Interviewer: The target is a DUF6922 domain-containing protein from Candidatus Wildermuthbacteria.

Target sequence: MENLHTSNVPGWFQKFYWWGDSSRIDAERDKKIIIVQLINHGAWGHWEWLLQTYKKENLKKIIQEIPASEFRAGALKLISLLLGIKQMKYASRSDYIKAKRNSQKAAGSA

Starting binder: NEESEEFKKEIKELLKRLRKEGKKKLKKASEEARKRFEDIMDFFEEQPPKAKTKKERKELKEQAEQIAKLAILIAN

Structure prediction before any mutation:
Amino acid sequence: MENLHTSNVPGWFQKFYWWGDSSRIDAERDKKIIIVQLINHGAWGHWEWLLQTYKKENLKKIIQEIPASEFRAGALKLISLLLGIKQMKYASRSDYIKAKRNSQKAAGSA
Amino acid sequence: NEESEEFKKEIKELLKRLRKEGKKKLKKASEEARKRFEDIMDFFEEQPPKAKTKKERKELKEQAEQIAKLAILIAN
Repeated sequence: MENLHTSNVPGWFQKFYWWGDSSRIDAERDKKIIIVQLINHGAWGHWEWLLQTYKKENLKKIIQEIPASEFRAGALKLISLLLGIKQMKYASRSDYIKAKRNSQKAAGSA
Repeated sequence: NEESEEFKKEIKELLKRLRKEGKKKLKKASEEARKRFEDIMDFFEEQPPKAKTKKERKELKEQAEQIAKLAILIAN
């Protein structure tokens, strides 16, 4: 009644989230963490779960926003082939941070 | 050396079977879906040098089989 009631992420996710308590993980709020962990470390059933949970086009858009460096290179290549991802938005966390800083500067100037 | 070449051959035979299955199951799929499937097969054909342990080699074969199934599922 406790853990399953408060989480919309299956209990099996706990093994991919060794640094925390997966019962506190939310599929929408924490989608980037879930996606990175399952693409990097999951089996095909976990990849199927991602497609069912986020839907193909939405999953594609979310992945494109995650820095490419978060993914194992082979895993990223493979999911990109599966989803038709031709280009990632950011190569690294550094690129992501710079882009978000520049966006904040432009908005603050206005 | 000899193990690496044997594994390379195993993967080629596996991928030959998977390409054949893909041709059958994707007959009515879009040209884009069929091309994507072939690109995935080409990806796996390049992976054998990266799988050096028995565990890694087993995982690569399982991955190729499972990803081929997923690619067919998405296309249909």

Designer: Every structure and binding outcome here is a computed prediction, and nothing has been measured.

Interviewer: In the first trial, do Arg36Ala and Phe43Ser give stronger binding than the starting binder, our reference?

Designer: No, predicted binding weakens greatly. Both sit in the binder's second helix, Arg36 near the target's similarly charged Lys56, and Phe43 against target Lys77 and Leu78. The variant has no reliable docked position. Losing the aromatic ring may outweigh any relief from repulsion, but this trial can't separate the swaps.

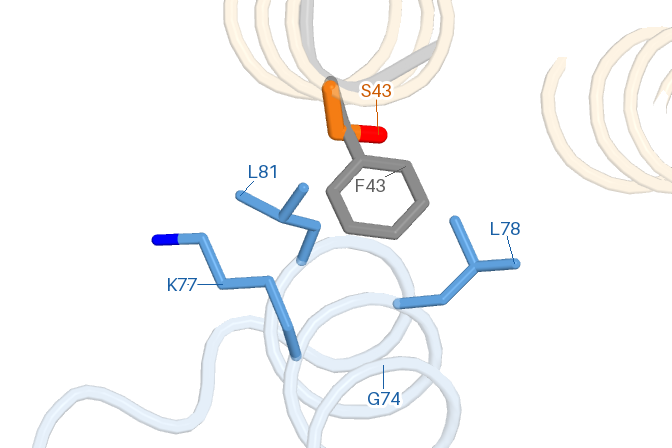
Phe43Ser laid onto the reference pose near target Lys77 and Leu78, with the old side chain gray, the new one orange and target residues blue. Here and below, any dashes link polar atoms that lie close in one sampled model; the text counts only contacts that most of the models share.

Interviewer: Is Arg36Ala with Leu70Thr better, worse or a tie?

Designer: Worse, by prediction. Ala36 only grazes target Leu81. In the binder's third helix, Leu70 rests against target Glu48 and Leu51, whereas the shorter, polar threonine meets target Trp44, as binder Ile67 now does too. Either swap could be responsible.

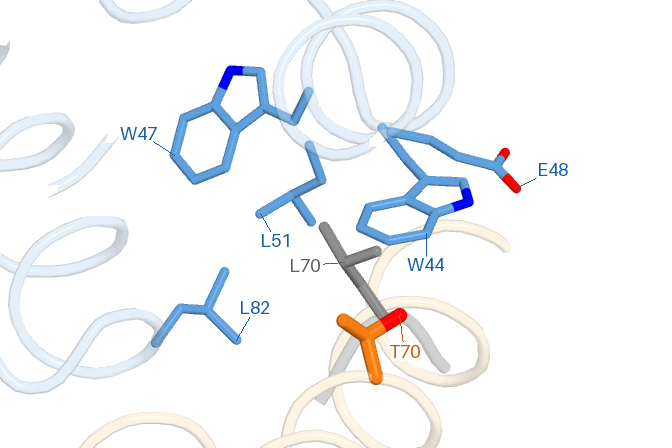
Leu70Thr with target Trp44, Glu48 and Leu51.

Interviewer: What does Leu70Val do to binding?

Designer: It weakens predicted binding. Valine trades target Glu48 and Leu51 for Trp44 and Leu82. It is still hydrophobic, so I suspect its shorter reach fits less well among these particular neighbors.

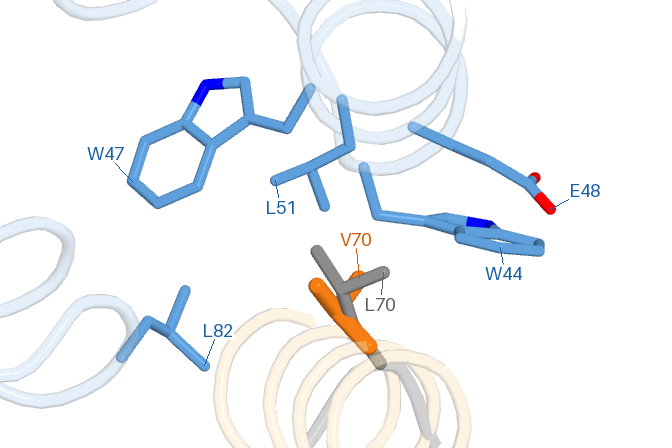
Leu70Val with target Trp44, Glu48, Leu51 and Leu82.

Interviewer: Which way does binding move with Ile40Tyr and Gln63Val?

Designer: Sharply downward in the prediction. Ile40, in the second helix, nestles against target Leu81 and Leu82, while Gln63, in the third, just brushes target Leu78. No dependable complex emerges after the swaps. Tyrosine may crowd the leucines, and valine is a poorer helix former than glutamine, but neither is tested alone.

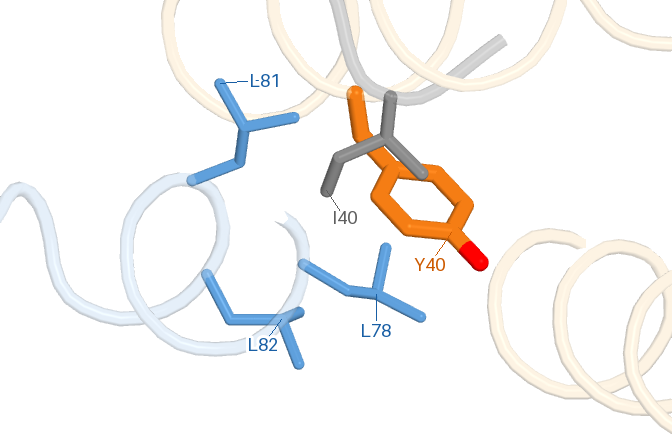
Ile40Tyr laid onto the reference pose beside target Leu78, Leu81 and Leu82.

Interviewer: If I introduce Asp39Lys, does binding go down?

Designer: No, it is predicted to hold about steady. Asp39, in the second helix, hardly reaches target Leu81, while lysine's longer chain lies against it. Neither that contact nor the reversed charge seems to matter much. We keep the starting design.

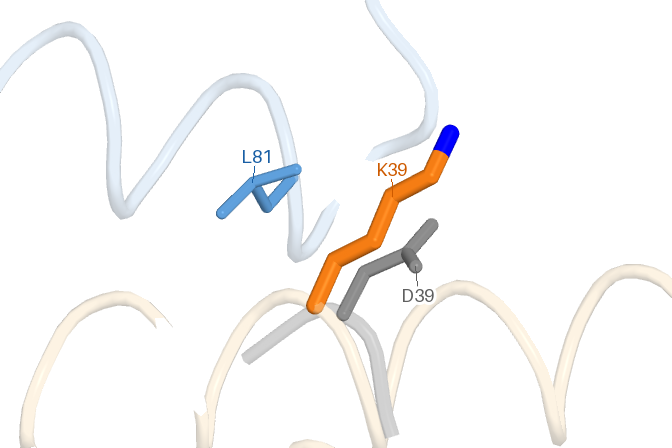
Asp39Lys beside target Leu81.

Interviewer: Would Leu70Phe hurt how the binder sticks?

Designer: Yes, it's predicted to hurt. The ring keeps target Glu48 and Leu51 and adds Trp44, Trp47 and Leu82, but binder Ile74 loses target Lys56. Perhaps the bulk displaces neighboring packing; touching more of the target doesn't guarantee a better fit.

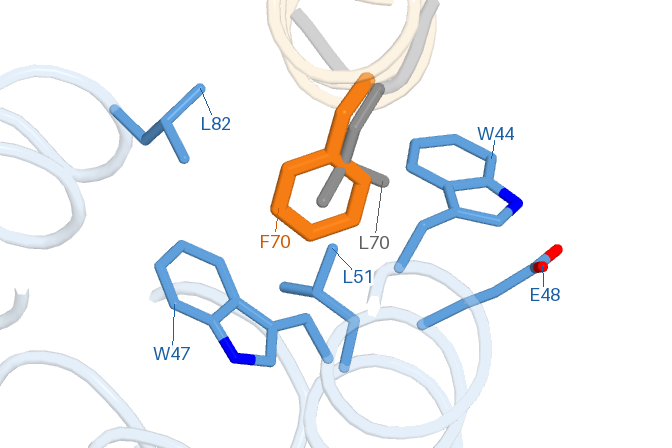
Leu70Phe among target Trp44, Trp47, Glu48, Leu51 and Leu82.

Interviewer: Do Asp39Pro and Phe44Asn bring stronger binding?

Designer: No, computed binding is far weaker. Asp39 skims target Leu81 and binder Phe44 covers target Leu78, but the variant's placement is uncertain. Proline can disrupt the second helix, and polar asparagine is a poor partner for leucine, so either could explain it.

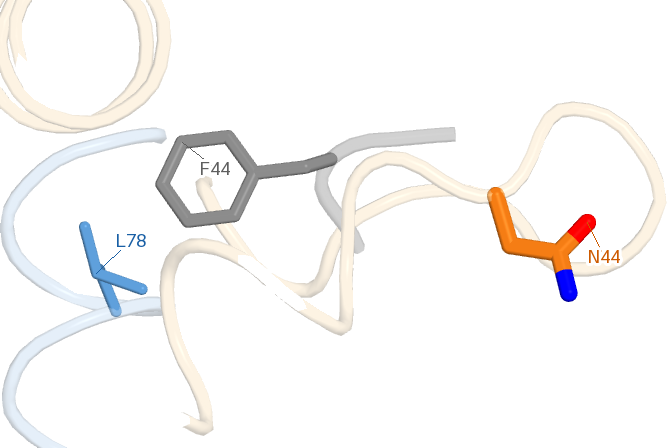
Phe44Asn laid onto the reference pose beside target Leu78.

Interviewer: How would you tag Phe44Leu with Leu70Ile: better, worse or tie?

Designer: Much worse, as modelled. Phe44 meets target Leu78, and Leu70 meets target Glu48 and Leu51; the variant yields no trustworthy arrangement. Both replacements are hydrophobic, which suggests that shape matters at one or both sites.

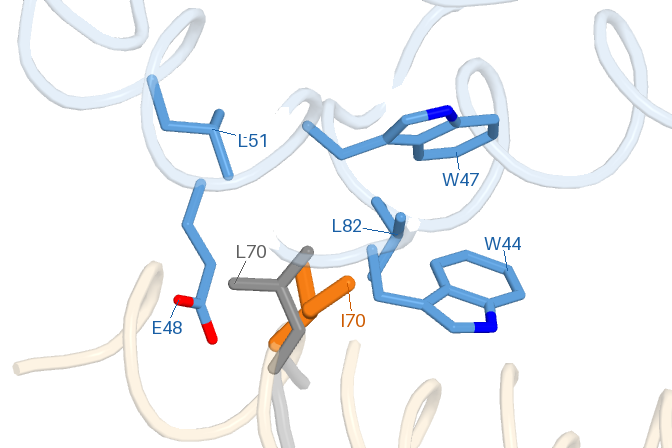
Leu70Ile with target Trp44, Glu48 and Leu51.

Interviewer: What do Phe37Tyr and Gln66Phe do to binding?

Designer: They strengthen predicted binding. Position 37, in the second helix, has no lasting target contact either way. Position 66, in the third, stays against target Trp44, while binder Ile67 loses target Leu82. Aromatic packing on tryptophan might help, but so might an indirect effect of the tyrosine. Both swaps enter the new reference.

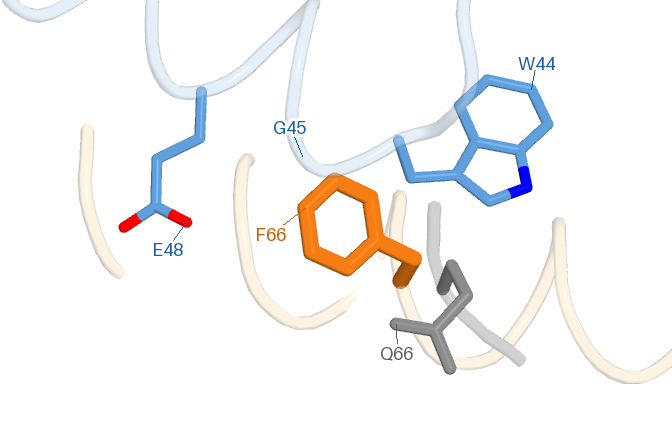
Gln66Phe with target Trp44, Gly45 and Glu48.

Interviewer: Which direction does Gln63Met take binding?

Designer: Downward: predicted binding deteriorates. In this reference, Gln63 lies against target Trp44, while methionine goes to target Leu78 instead. Giving up the tryptophan may cost more than the leucine offers.

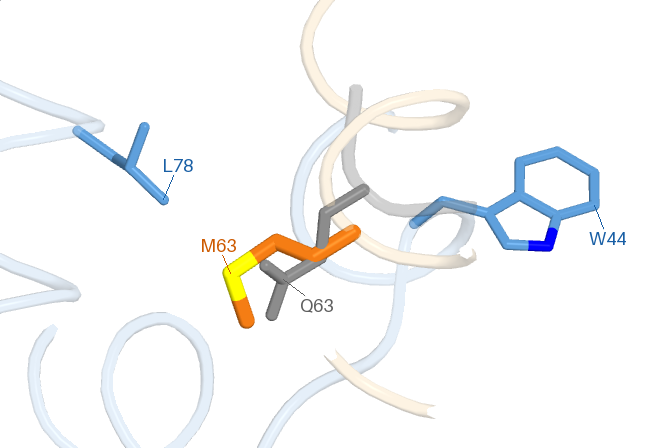
Gln63Met with target Trp44 and Leu78.

Interviewer: If I introduce Phe66Met and Ile74Phe, does binding drop?

Designer: Yes, it's expected to drop. Met66 still meets target Trp44. Further along the third helix, Phe74 keeps isoleucine's contacts with target Leu51 and Leu82 but loses Lys56. Binder Arg36 also loses target Leu81 and Leu82, and binder Leu70 loses target Leu51. The larger ring could be unsettling that area, though Met66 may contribute.

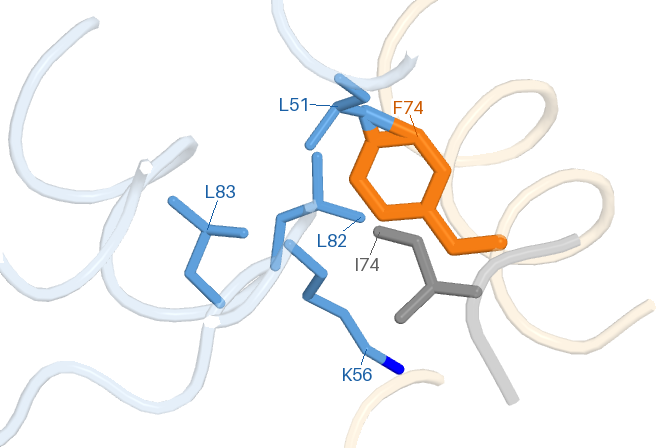
Ile74Phe with target Leu51, Lys56 and Leu82.

Interviewer: Would Arg36Lys with Ala71Gly hurt binding?

Designer: Yes, it's predicted to hurt badly. Here Arg36 lies along target Leu81 and Leu82, and Ala71, in the third helix, lightly touches Leu82. The variant has no convincing bound structure. Lysine keeps the charge but changes the shape, and glycine may loosen the helix; the blame can't be divided.

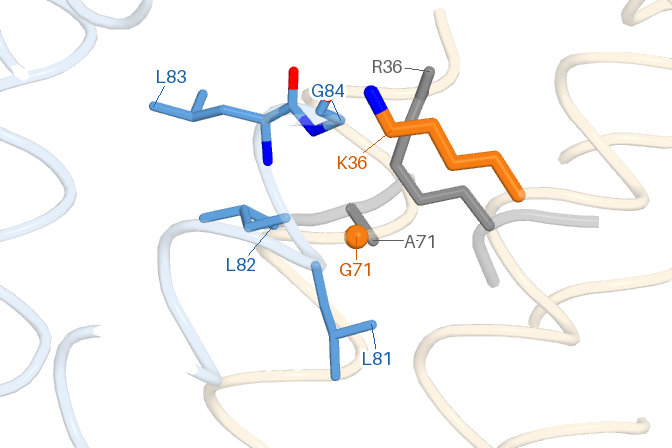
Arg36Lys and Ala71Gly laid onto the reference pose near target Leu81 and Leu82.

Interviewer: Do Phe66Gly and Leu70Val give stronger binding than the reference?

Designer: Yes, stronger binding is predicted. Gly66 all but releases target Trp44. Val70 takes up that tryptophan and keeps target Leu82, dropping Glu48 and Leu51. Binder Glu32 gains a salt bridge to target Lys86, while binder Asp39 and Phe43 reach target Leu81 and Gly74, respectively. In exchange, binder Arg36 loses target Leu82, Phe43 loses Leu81, and Ile74 loses Leu51.

Valine alone lowered predicted binding in the starting design, so perhaps clearing space a helical turn away lets the binder settle differently. Glycine isn't tested alone. Both swaps join the reference.

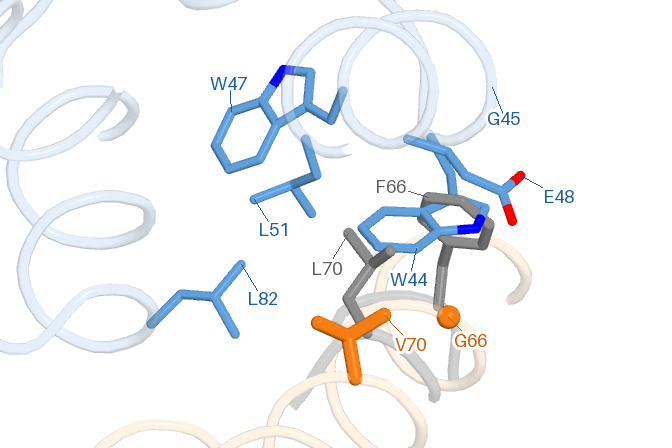
Phe66Gly and Leu70Val with target Trp44, Glu48, Leu51 and Leu82.

Interviewer: Is Phe43Asp better, worse or a tie?

Designer: Far worse, by prediction. Phe43 spreads across target Gly74, Lys77 and Leu78, and with aspartate the binder finds no clear resting place. The nearby positive lysine apparently can't compensate for replacing a broad nonpolar ring with a small charged group.

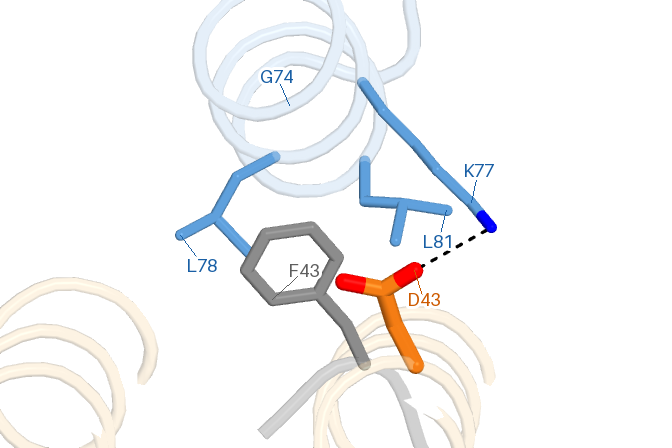
Phe43Asp with target Gly74, Lys77 and Leu78.

Interviewer: What does Phe43Ser do by itself?

Designer: It greatly weakens predicted binding. The ring's packing against target Gly74, Lys77 and Leu78 again gives way to an uncertain complex. Serine is uncharged, so losing the ring is the likely common cause, and may well explain the first trial too.

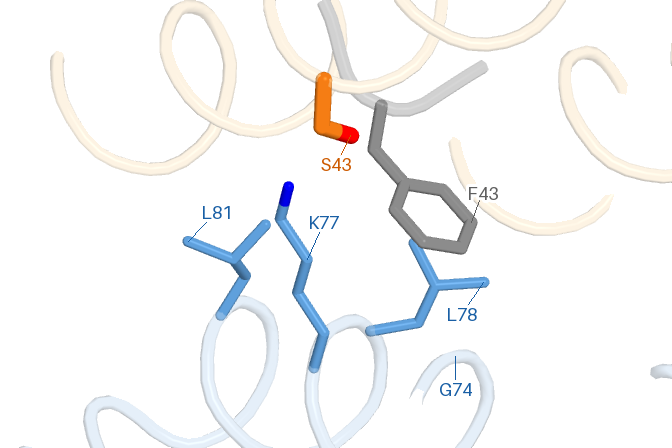
Phe43Ser with target Gly74, Lys77 and Leu78.

Interviewer: Which way does binding move with Gln63Met on this reference?

Designer: Upward: predicted binding improves, and the swap is kept. Now glutamine is the one against target Leu78, while methionine reaches target Ala43, Trp44 and Trp47. Its flexible, nonpolar chain suits tryptophan rings. In both Gln63Met trials the favored residue is the one meeting Trp44, which suggests that the swaps at 66 and 70 change where methionine can lie.

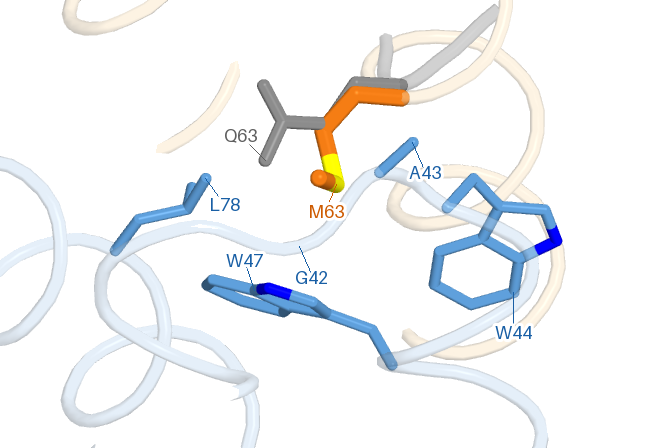
Gln63Met with target Ala43, Trp44, Trp47 and Leu78.

Interviewer: Which design is best overall?

Designer: That one, carrying Phe37Tyr, Gln63Met, Gln66Gly and Leu70Val. Its modelled interface is confident, and its predicted binding is far better than the start's.

Final binder: NEESEEFKKEIKELLKRLRKEGKKKLKKASEEARKRYEDIMDFFEEQPPKAKTKKERKELKEMAEGIAKVAILIAN

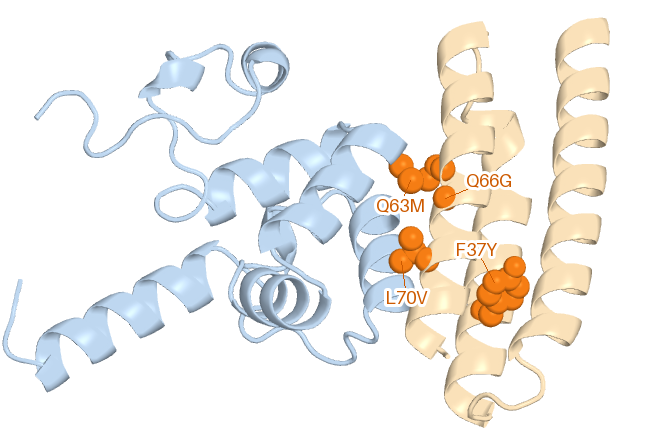
The whole final complex, with the target pale blue, the binder pale orange and side chains that differ from the start as orange spheres.

Interviewer: What does this target want from a binder?

Designer: The predictions favor well-fitted hydrophobic packing from two helices. On the binder's second helix, they favor a ring at 43 over target Gly74, Lys77 and Leu78. Phe44 against target Leu78 and Ile40 against target Leu81 look worth keeping, though they change only in paired swaps. Binder Arg36 and Asp39 also flank that Leu81, with lysine tolerated at 39 in the starting design, and binder Glu32 pairs with target Lys86.

On the third helix, they favor nonpolar chains. Met63 and Ile67 cover the target's Trp44 and Trp47, Val70 meets target Trp44, Leu51 and Leu82, and Ile74 meets target Lys56 and Leu82. Methionine at 63 and valine at 70 are favored only in designs with glycine at 66, so treat those positions as a group.

The predictions argue most clearly against small polar residues at 43, and also against phenylalanine at 70. With less certainty, they discourage bulkier rings at 40 and 74, proline at 39 and glycine at 71.